The target is a bacterial protein containing a gamma-glutamylcyclotransferase AIG2-like domain. Its binding site combines helices and loops.

Target sequence: MQRLFVYGSLGPGRPNEHLMQKIGGQWQAASLRGRLLEKGWGAGMGFPGLAIDADGEEIHGHVFVSDRLAEHWPALDEFEGSEYRRVATRVTLADGAQVDAYVYALRD

Starting minibinder, 84 residues: MARELTEVTIRLTYPVGPGETATEERRVRLPRVSRPWARYDGKGGKAILWALEGEDTADMSVFAPSLEEAERLADELLEEYLSQ

A model of the two together, with the target as the first chain:
């Protein structure tokens, strides 16, 4: 199963959700540990970038679950651009379960 | 040779207040979109032209600090696309 943790503009009710809607999938509330930094292409518009950090704060977002993500990683990579990299991590769902998901985190 | 055209919905998103954005739509027709195209202006603006495989439609999502800048960035991406 393919999962993407989303904490920015692609998320539910956010300006770019329509891109995820074209892929098709389901949202689940989730969180991970990290730091939100005023970096990345969307920071000036209220969409800070993530640095994963197990000792950081709890970052709330959503996991997008879709069998079709594999077909669309190139488009998502292009959307996020060179300031981000797609990394595998573990996220905590609303019920406390931990699952593997990708996330776009700030490069370096 | 016959050209296939794709209807593209352009969504221009820009801030209108603290934590608030507005989105405006435009429509154009382009030669078939076969891969994602993105442009970053380095000033907080971004545009991406995106189509799913096998679809007759595509989307362009544009983020910029103002409507004027969003329109300019969209035009630049379209011009770049059409010059390829």
């Amino acid at each position: 199963m393919q999962r993407l943790f989303v904490y920015g503009s692609l998320g539910p009710g956010r300006p770019n959700e329509h891109l995820m809607q074209k892929i098709g999938g389901q949202w689940q509330a989730a969180s991970l540990r990290g730091r939100l930094l005023e970096k990345g292409w969307g920071a000036g518009m209220g969409f800070p970038g993530l640095a994963i950090d197990a000792d950081g704060e709890e970052i709330h977002g959503h996991v997008f679950v879709s069998d079709r993500l594999a077909e669309h990683w190139p488009a998502l990579d292009e959307f996020e651009g060179s300031e981000y990299r797609r990394v595998a991590t573990r996220v905590t769902l609303a019920d406390g379960a931990q699952v593997d998901a990708y996330v776009y985190a700030l490069r370096d | 040779m016959a050209r296939e055209l794709t209807e593209v919905t352009i969504r221009l998103t820009y801030p209108v207040g603290p934590g608030e954005t507005a989105t405006e739509e435009r429509r154009v027709r382009l030669p078939r979109v076969s891969r994602p195209w993105a442009r970053y202006d380095g000033k907080g603006g971004k545009a991406i032209l995106w189509a799913l495989e096998g679809e007759d439609t595509a989307d362009m999502s544009v983020f910029a600090p103002s409507l004027e800048e969003a329109e300019r960035l969209a035009d630049e991406l379209l011009e770049e696309y059409l010059s390829q």

The target's helices contribute His18, Leu19, Lys22, His72, Glu78 and Phe79, among others, and its loops include Pro15, Trp41, Met45 and Phe47. The binder faces them mainly with its strands. All structures and outcomes here are computed rather than measured, with each effect reflecting how a predicted interface is rated. Each candidate changes the binder and is compared with the best design so far, and only gains are carried forward.

Q: What happens with Tyr40Leu and Ile48Glu?

A: A predicted loss. These strand residues originally meet target Trp41 and target Glu78 and Phe79, respectively. The candidate cannot be placed reliably, but an acid beside Glu78 could plausibly be repelled.

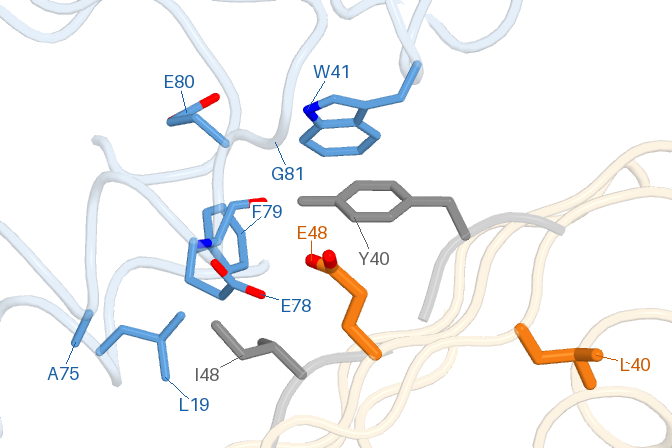
Tyr40Leu and Ile48Glu, old side chains gray and new ones orange, with target Trp41, Glu78 and Phe79 in blue. Throughout, dashed lines are the polar contacts of just the one model drawn; the text counts only contacts that most of the models share.

Q: How do Pro15Ile and Asp59Tyr fare?

A: They bring a predicted gain, and both stay. On strand 1, Ile15 rests against target Met45, which proline only grazed. On strand 5, Tyr59 trades a salt bridge with target Lys22 for packing against His18, Leu19 and Lys22. Added nonpolar contact at either position may help.

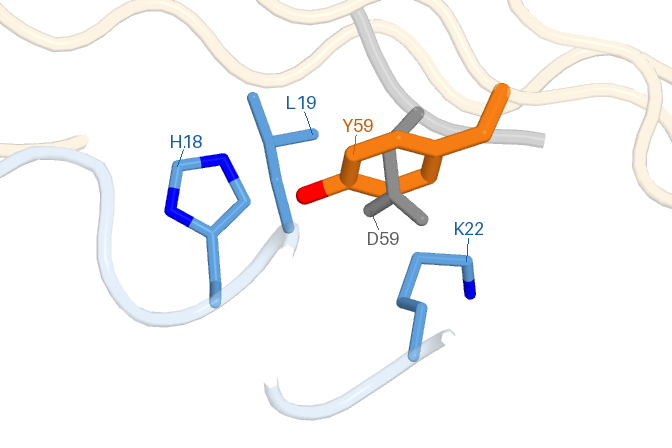
Asp59Tyr with target His18, Leu19 and Lys22.

Q: What about Ser61Tyr with Phe63Met?

A: This strand 5 pair gives a predicted loss. Tyr61 lies against target His18 but lacks serine's hydrogen bond to it. Met63 reaches target Ser9 while giving up Asn16 and Trp41. Either change could be responsible.

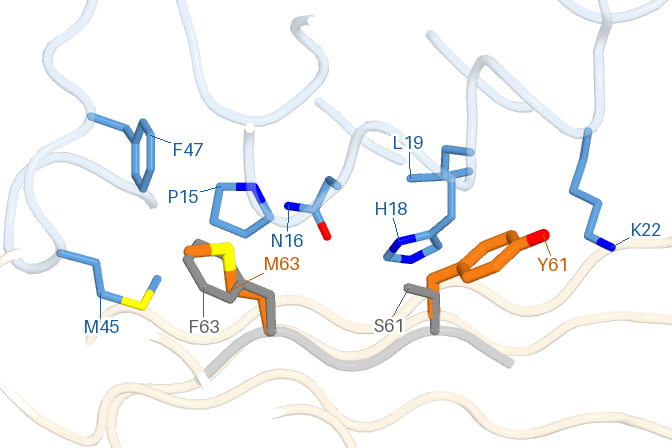
Ser61Tyr and Phe63Met with target Pro15, His18 and Met45.

Q: What do Lys46Arg and Glu53Pro do?

A: The predicted gain is large, and both are kept. On strand 4, Arg46 preserves lysine's contacts and extends its hydrogen bonding from the backbone of target Phe79 to that of Glu80. Loop residue Pro53 meets target His72 and removes a negative charge near Glu71. Both extra bonding and reduced repulsion may contribute.

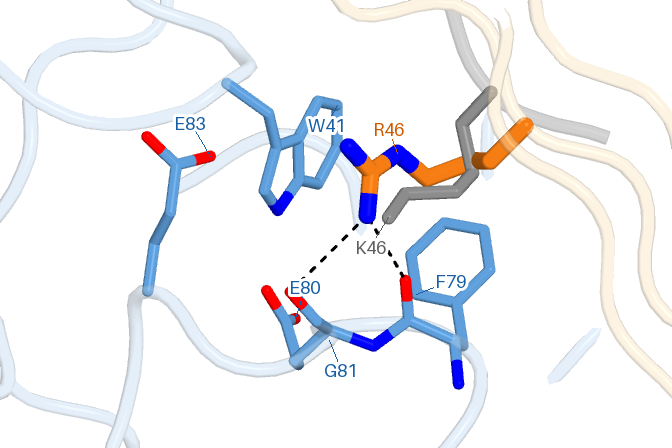
Lys46Arg with target Trp41, Phe79 and Glu80.

Q: What follows from Ile48Val and Tyr59Asp?

A: A large predicted loss. The shorter Val48 holds target Phe79 but no longer reaches Ala75 or Glu78. Asp59 recovers the salt bridge to target Lys22 and loses His18, suggesting that charge pairing does not replace the missing packing.

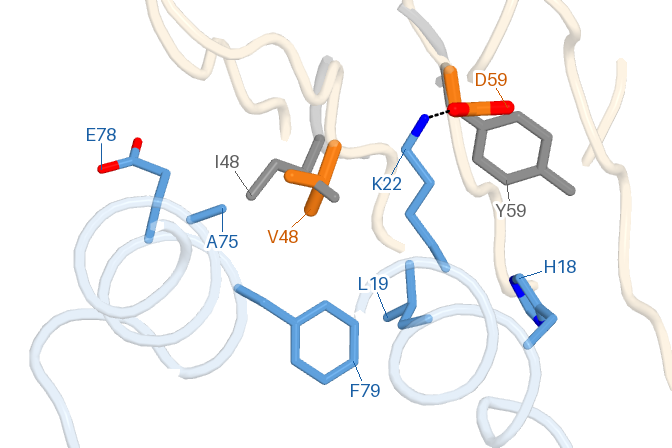
Ile48Val and Tyr59Asp with target His18, Lys22 and Phe79.

Q: How does a candidate with Arg27Thr, Pro36Ser and Lys43Asp compare?

A: It shows a large predicted loss. Ser36 gives up proline's loop contacts with target Pro74, Ala75 and Glu78. That seems the likeliest cause, since binder Arg27 has no stable contact and Lys43 only brushes the target.

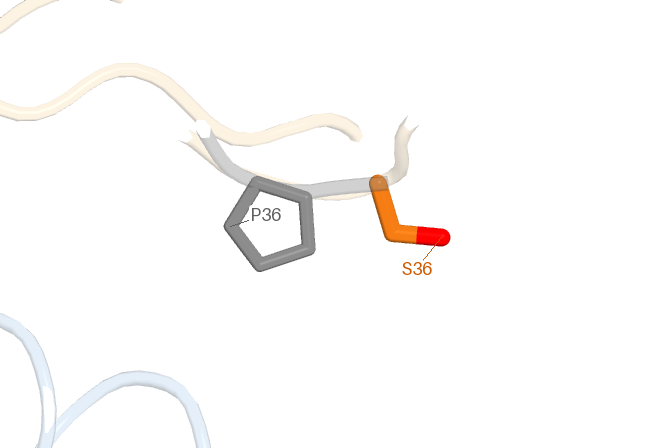
Pro36Ser, with the old binder overlaid on the new pose and no target residue close enough to draw.

Q: What comes of Thr57Val with Ser61Tyr?

A: A large loss is predicted. Position 57 makes no lasting contact either way. Tyr61 bonds to the backbone of target His18, but binder Arg11 loses His18, and binder Thr13 and Thr21 lose target Pro15. The bulky ring may fit poorly among its present neighbours.

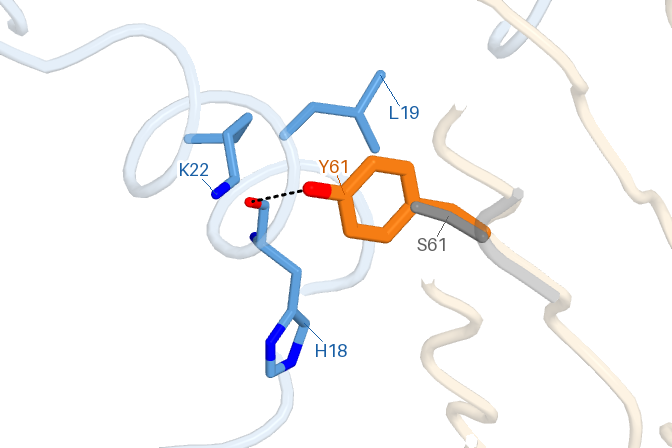
Ser61Tyr with target His18, Leu19 and Lys22.

Q: What about Thr21Leu, Trp50Leu and Ser61Tyr together?

A: A predicted gain, and all three are carried forward. The binder shifts, and position 21 moves from target Pro15 to Phe47. Leu50 exchanges tryptophan's broad helix contacts for target Phe79. Tyr61 also reaches Phe79 while hydrogen bonding to target His18. The smaller Leu50 may make room for tyrosine, which would explain the earlier losses with Trp50 present.

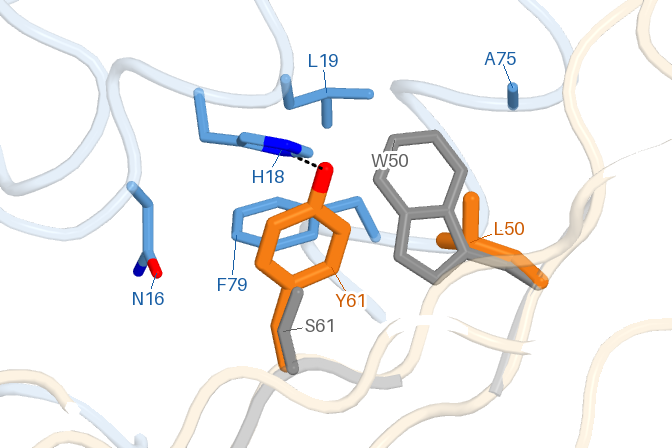
Trp50Leu and Ser61Tyr with target His18, Leu19 and Phe79, the old binder overlaid on the new pose.

Q: How do Arg46Lys, Pro53Glu and Tyr61Thr fare?

A: They produce a large predicted loss. Lys46 retains arginine's contacts, but Glu53 puts a like charge back near target Glu71, and Thr61 no longer packs against target His18 and Leu19. Repulsion and reduced packing may both matter.

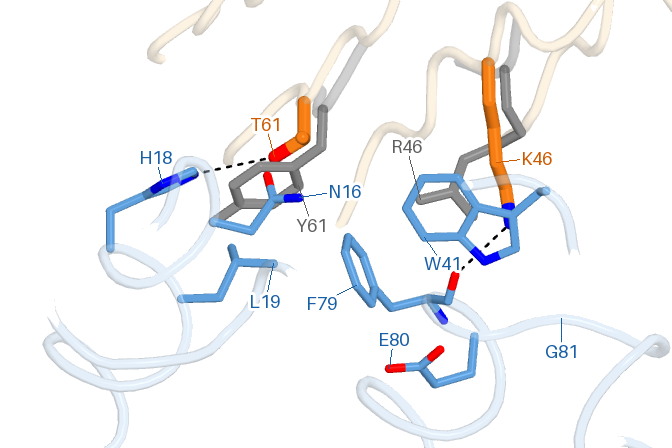
Arg46Lys and Tyr61Thr with target His18, Trp41 and Phe79.

Q: What happens with Glu25Asp and Leu50Arg?

A: The predicted loss is large, and the pose is uncertain. Glu25 only skims target His18, whereas Leu50 sits against target Phe79. Placing a charge in that nonpolar contact is the more plausible problem.

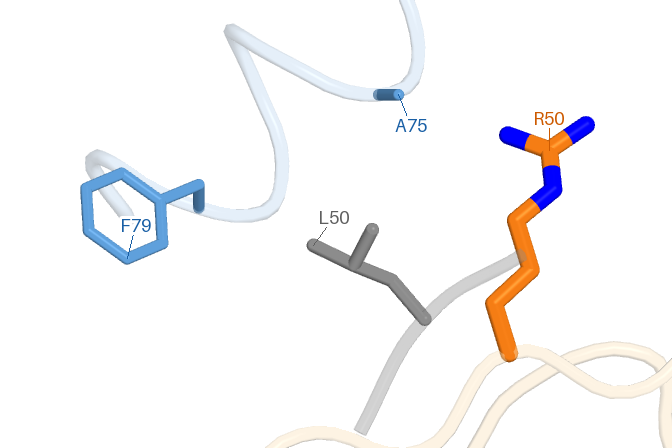
Leu50Arg with target Ala75 and Phe79.

Q: And Arg11Tyr with Glu25Asp?

A: A predicted loss. On strand 1, Tyr11 stays against target His18 but lacks arginine's hydrogen bond to the target Pro15 backbone. Asp25 loses a marginal contact, so its share cannot be ruled out.

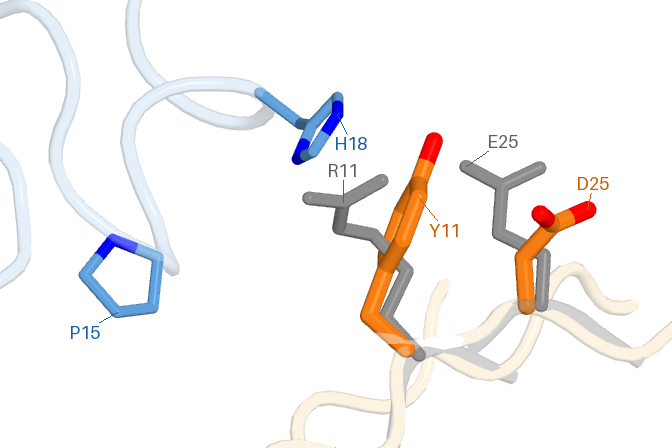
Arg11Tyr and Glu25Asp with target Pro15 and His18.

Q: What do Pro36Asn, Tyr59Ser and Phe63Asn do?

A: They lead to a predicted loss. Asn36 still meets target Glu78, but Ser59 scarcely reaches target His18 and Lys22. Of the broad target loop surface that Phe63 covers, Asn63 retains only Trp41 and Met45. Small polar groups probably fill these spaces less well than rings.

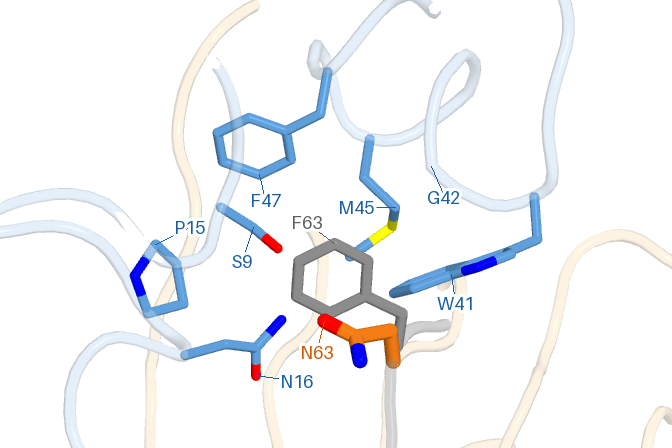
Phe63Asn with target Pro15, Trp41, Met45 and Phe47.

Q: How does Pro53Ala with Phe63Glu compare?

A: A large loss is predicted, with no dependable pose. The changes remove the proline against target His72 and put an acid where phenylalanine meets largely nonpolar loops. Burying that charge would probably be costly.

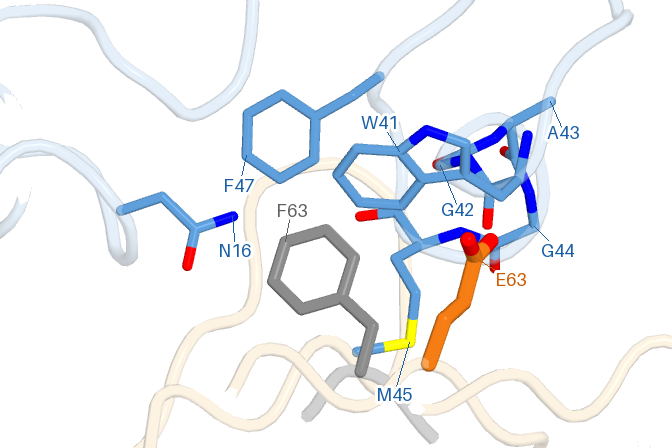
Phe63Glu overlaid on the earlier pose, with target Trp41, Met45 and Phe47.

Q: What follows from Arg11Glu, Tyr40Leu and Leu50Tyr?

A: A large predicted loss. Glu11 lacks the bond to the target Pro15 backbone, Leu40 loses target Trp41, and Tyr50 meets target Ala75 instead of Phe79. The whole binder moves, making the causes hard to separate.

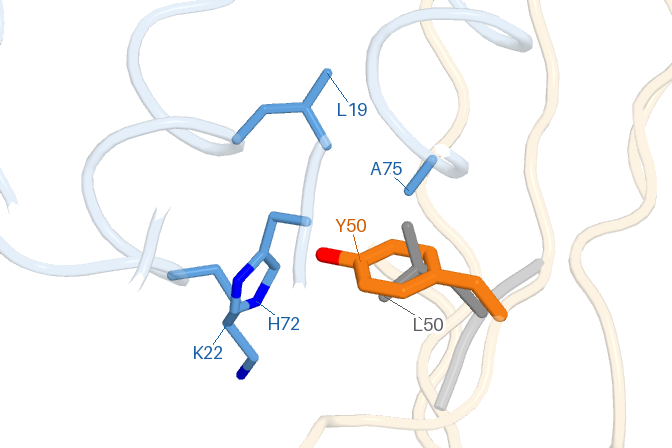
Leu50Tyr with target Leu19, His72 and Ala75, the old binder overlaid on the new pose.

Q: What comes of Arg11Ala and Arg46Met?

A: The result is a large predicted loss. No reliable pose emerges, but neither new side chain can donate the hydrogen bonds that the arginines make to the target backbone at Pro15 and Phe79.

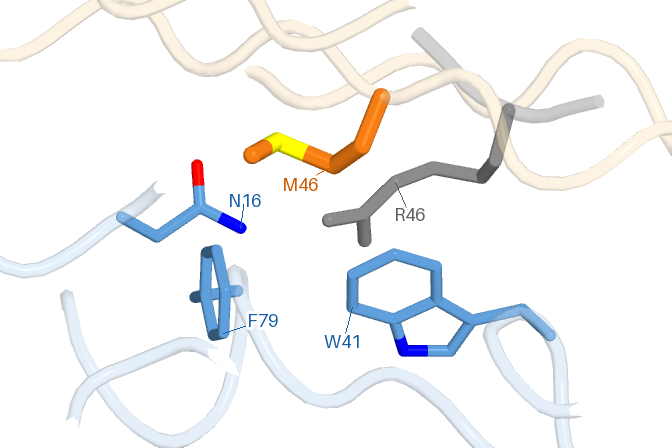
Arg46Met with target Asn16, Trp41 and Phe79.

Q: What about Arg46Tyr with Ile48Val?

A: This candidate has a large predicted loss. Tyr46 keeps target Trp41 but drops the backbone bond to Phe79, while Val48 still touches Phe79. The binder shifts and loses contacts with target Pro15 and Phe47, suggesting that these strand 4 positions help orient it.

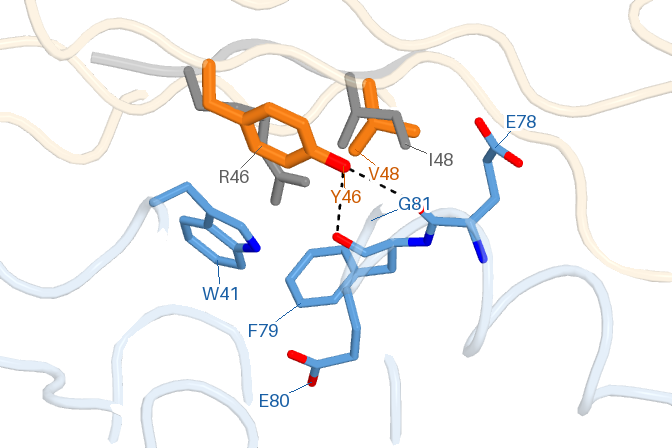
Arg46Tyr and Ile48Val with target Trp41, Glu78 and Phe79.

Q: How do Ile15Ala, Pro53Phe and Tyr61Trp fare?

A: The predicted loss is large. Ala15 no longer reaches target Met45, although Phe53 adds contacts around target His72 and Trp61 keeps tyrosine's partners. Binder Arg11, Thr13 and Tyr40 also lose contacts, perhaps because the larger rings disturb the fit.

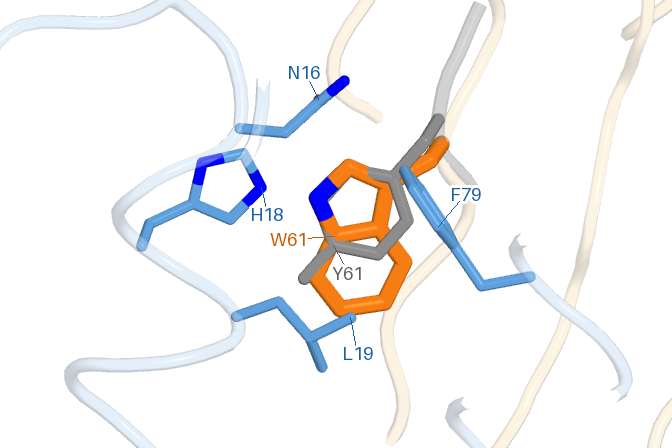
Tyr61Trp with target His18, Leu19 and Phe79.

Q: What happens with Arg46Lys and Tyr59Asp?

A: A predicted loss. Lys46 keeps the same partners. Asp59 replaces ring packing with a hydrogen bond to target His18 and a salt bridge to Lys22, while binder Tyr61 loses its bond to His18. Packing again appears more useful here than charge pairing.

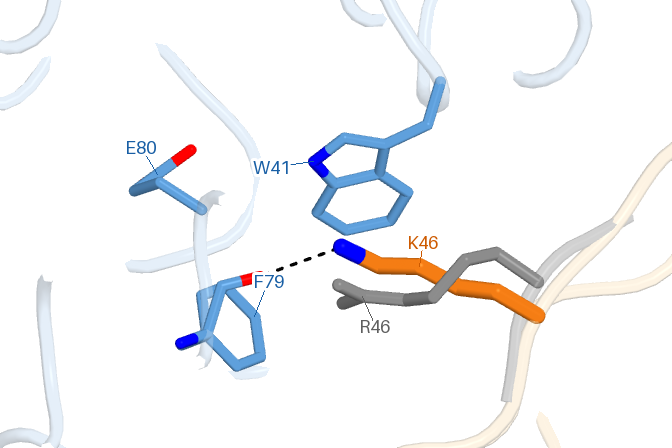
Arg46Lys with target Trp41, Phe79 and Glu80.

The best design overall carries Pro15Ile, Thr21Leu, Lys46Arg, Trp50Leu, Glu53Pro, Asp59Tyr and Ser61Tyr. It shows a large predicted gain over the start, with a confidently modelled interface.

Final sequence: MARELTEVTIRLTYIVGPGELATEERRVRLPRVSRPWARYDGKGGRAILLALPGEDTAYMYVFAPSLEEAERLADELLEEYLSQ

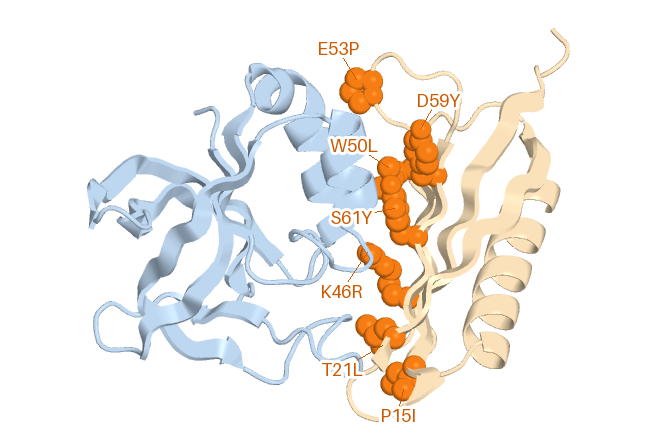
The final complex, target pale blue and binder pale orange, with side chains that differ from the start as orange spheres.

The predictions favor a nonpolar binder face supported by hydrogen bonds to the target backbone, though the changes come in groups and each preference is an inference. Binder Phe63, Ile15, Leu21 and Tyr40 cover the target's loops around Trp41, Met45 and Phe47. Aliphatic Ile48 and Leu50 meet target Phe79, while aromatic Tyr59 and Tyr61 lie along the target helix bearing His18. Arginines at binder positions 11 and 46 supply the backbone bonds, and prolines at 36 and 53 rest against target Glu78 and His72.

The predictions disfavor charges at binder positions 48, 50 and 63, an acid near target Glu71, and shortening the side chains that pack. Size also depends on the neighbours: Tyr61 is favored in company with Leu21 and Leu50, but not in the candidates that retain Trp50.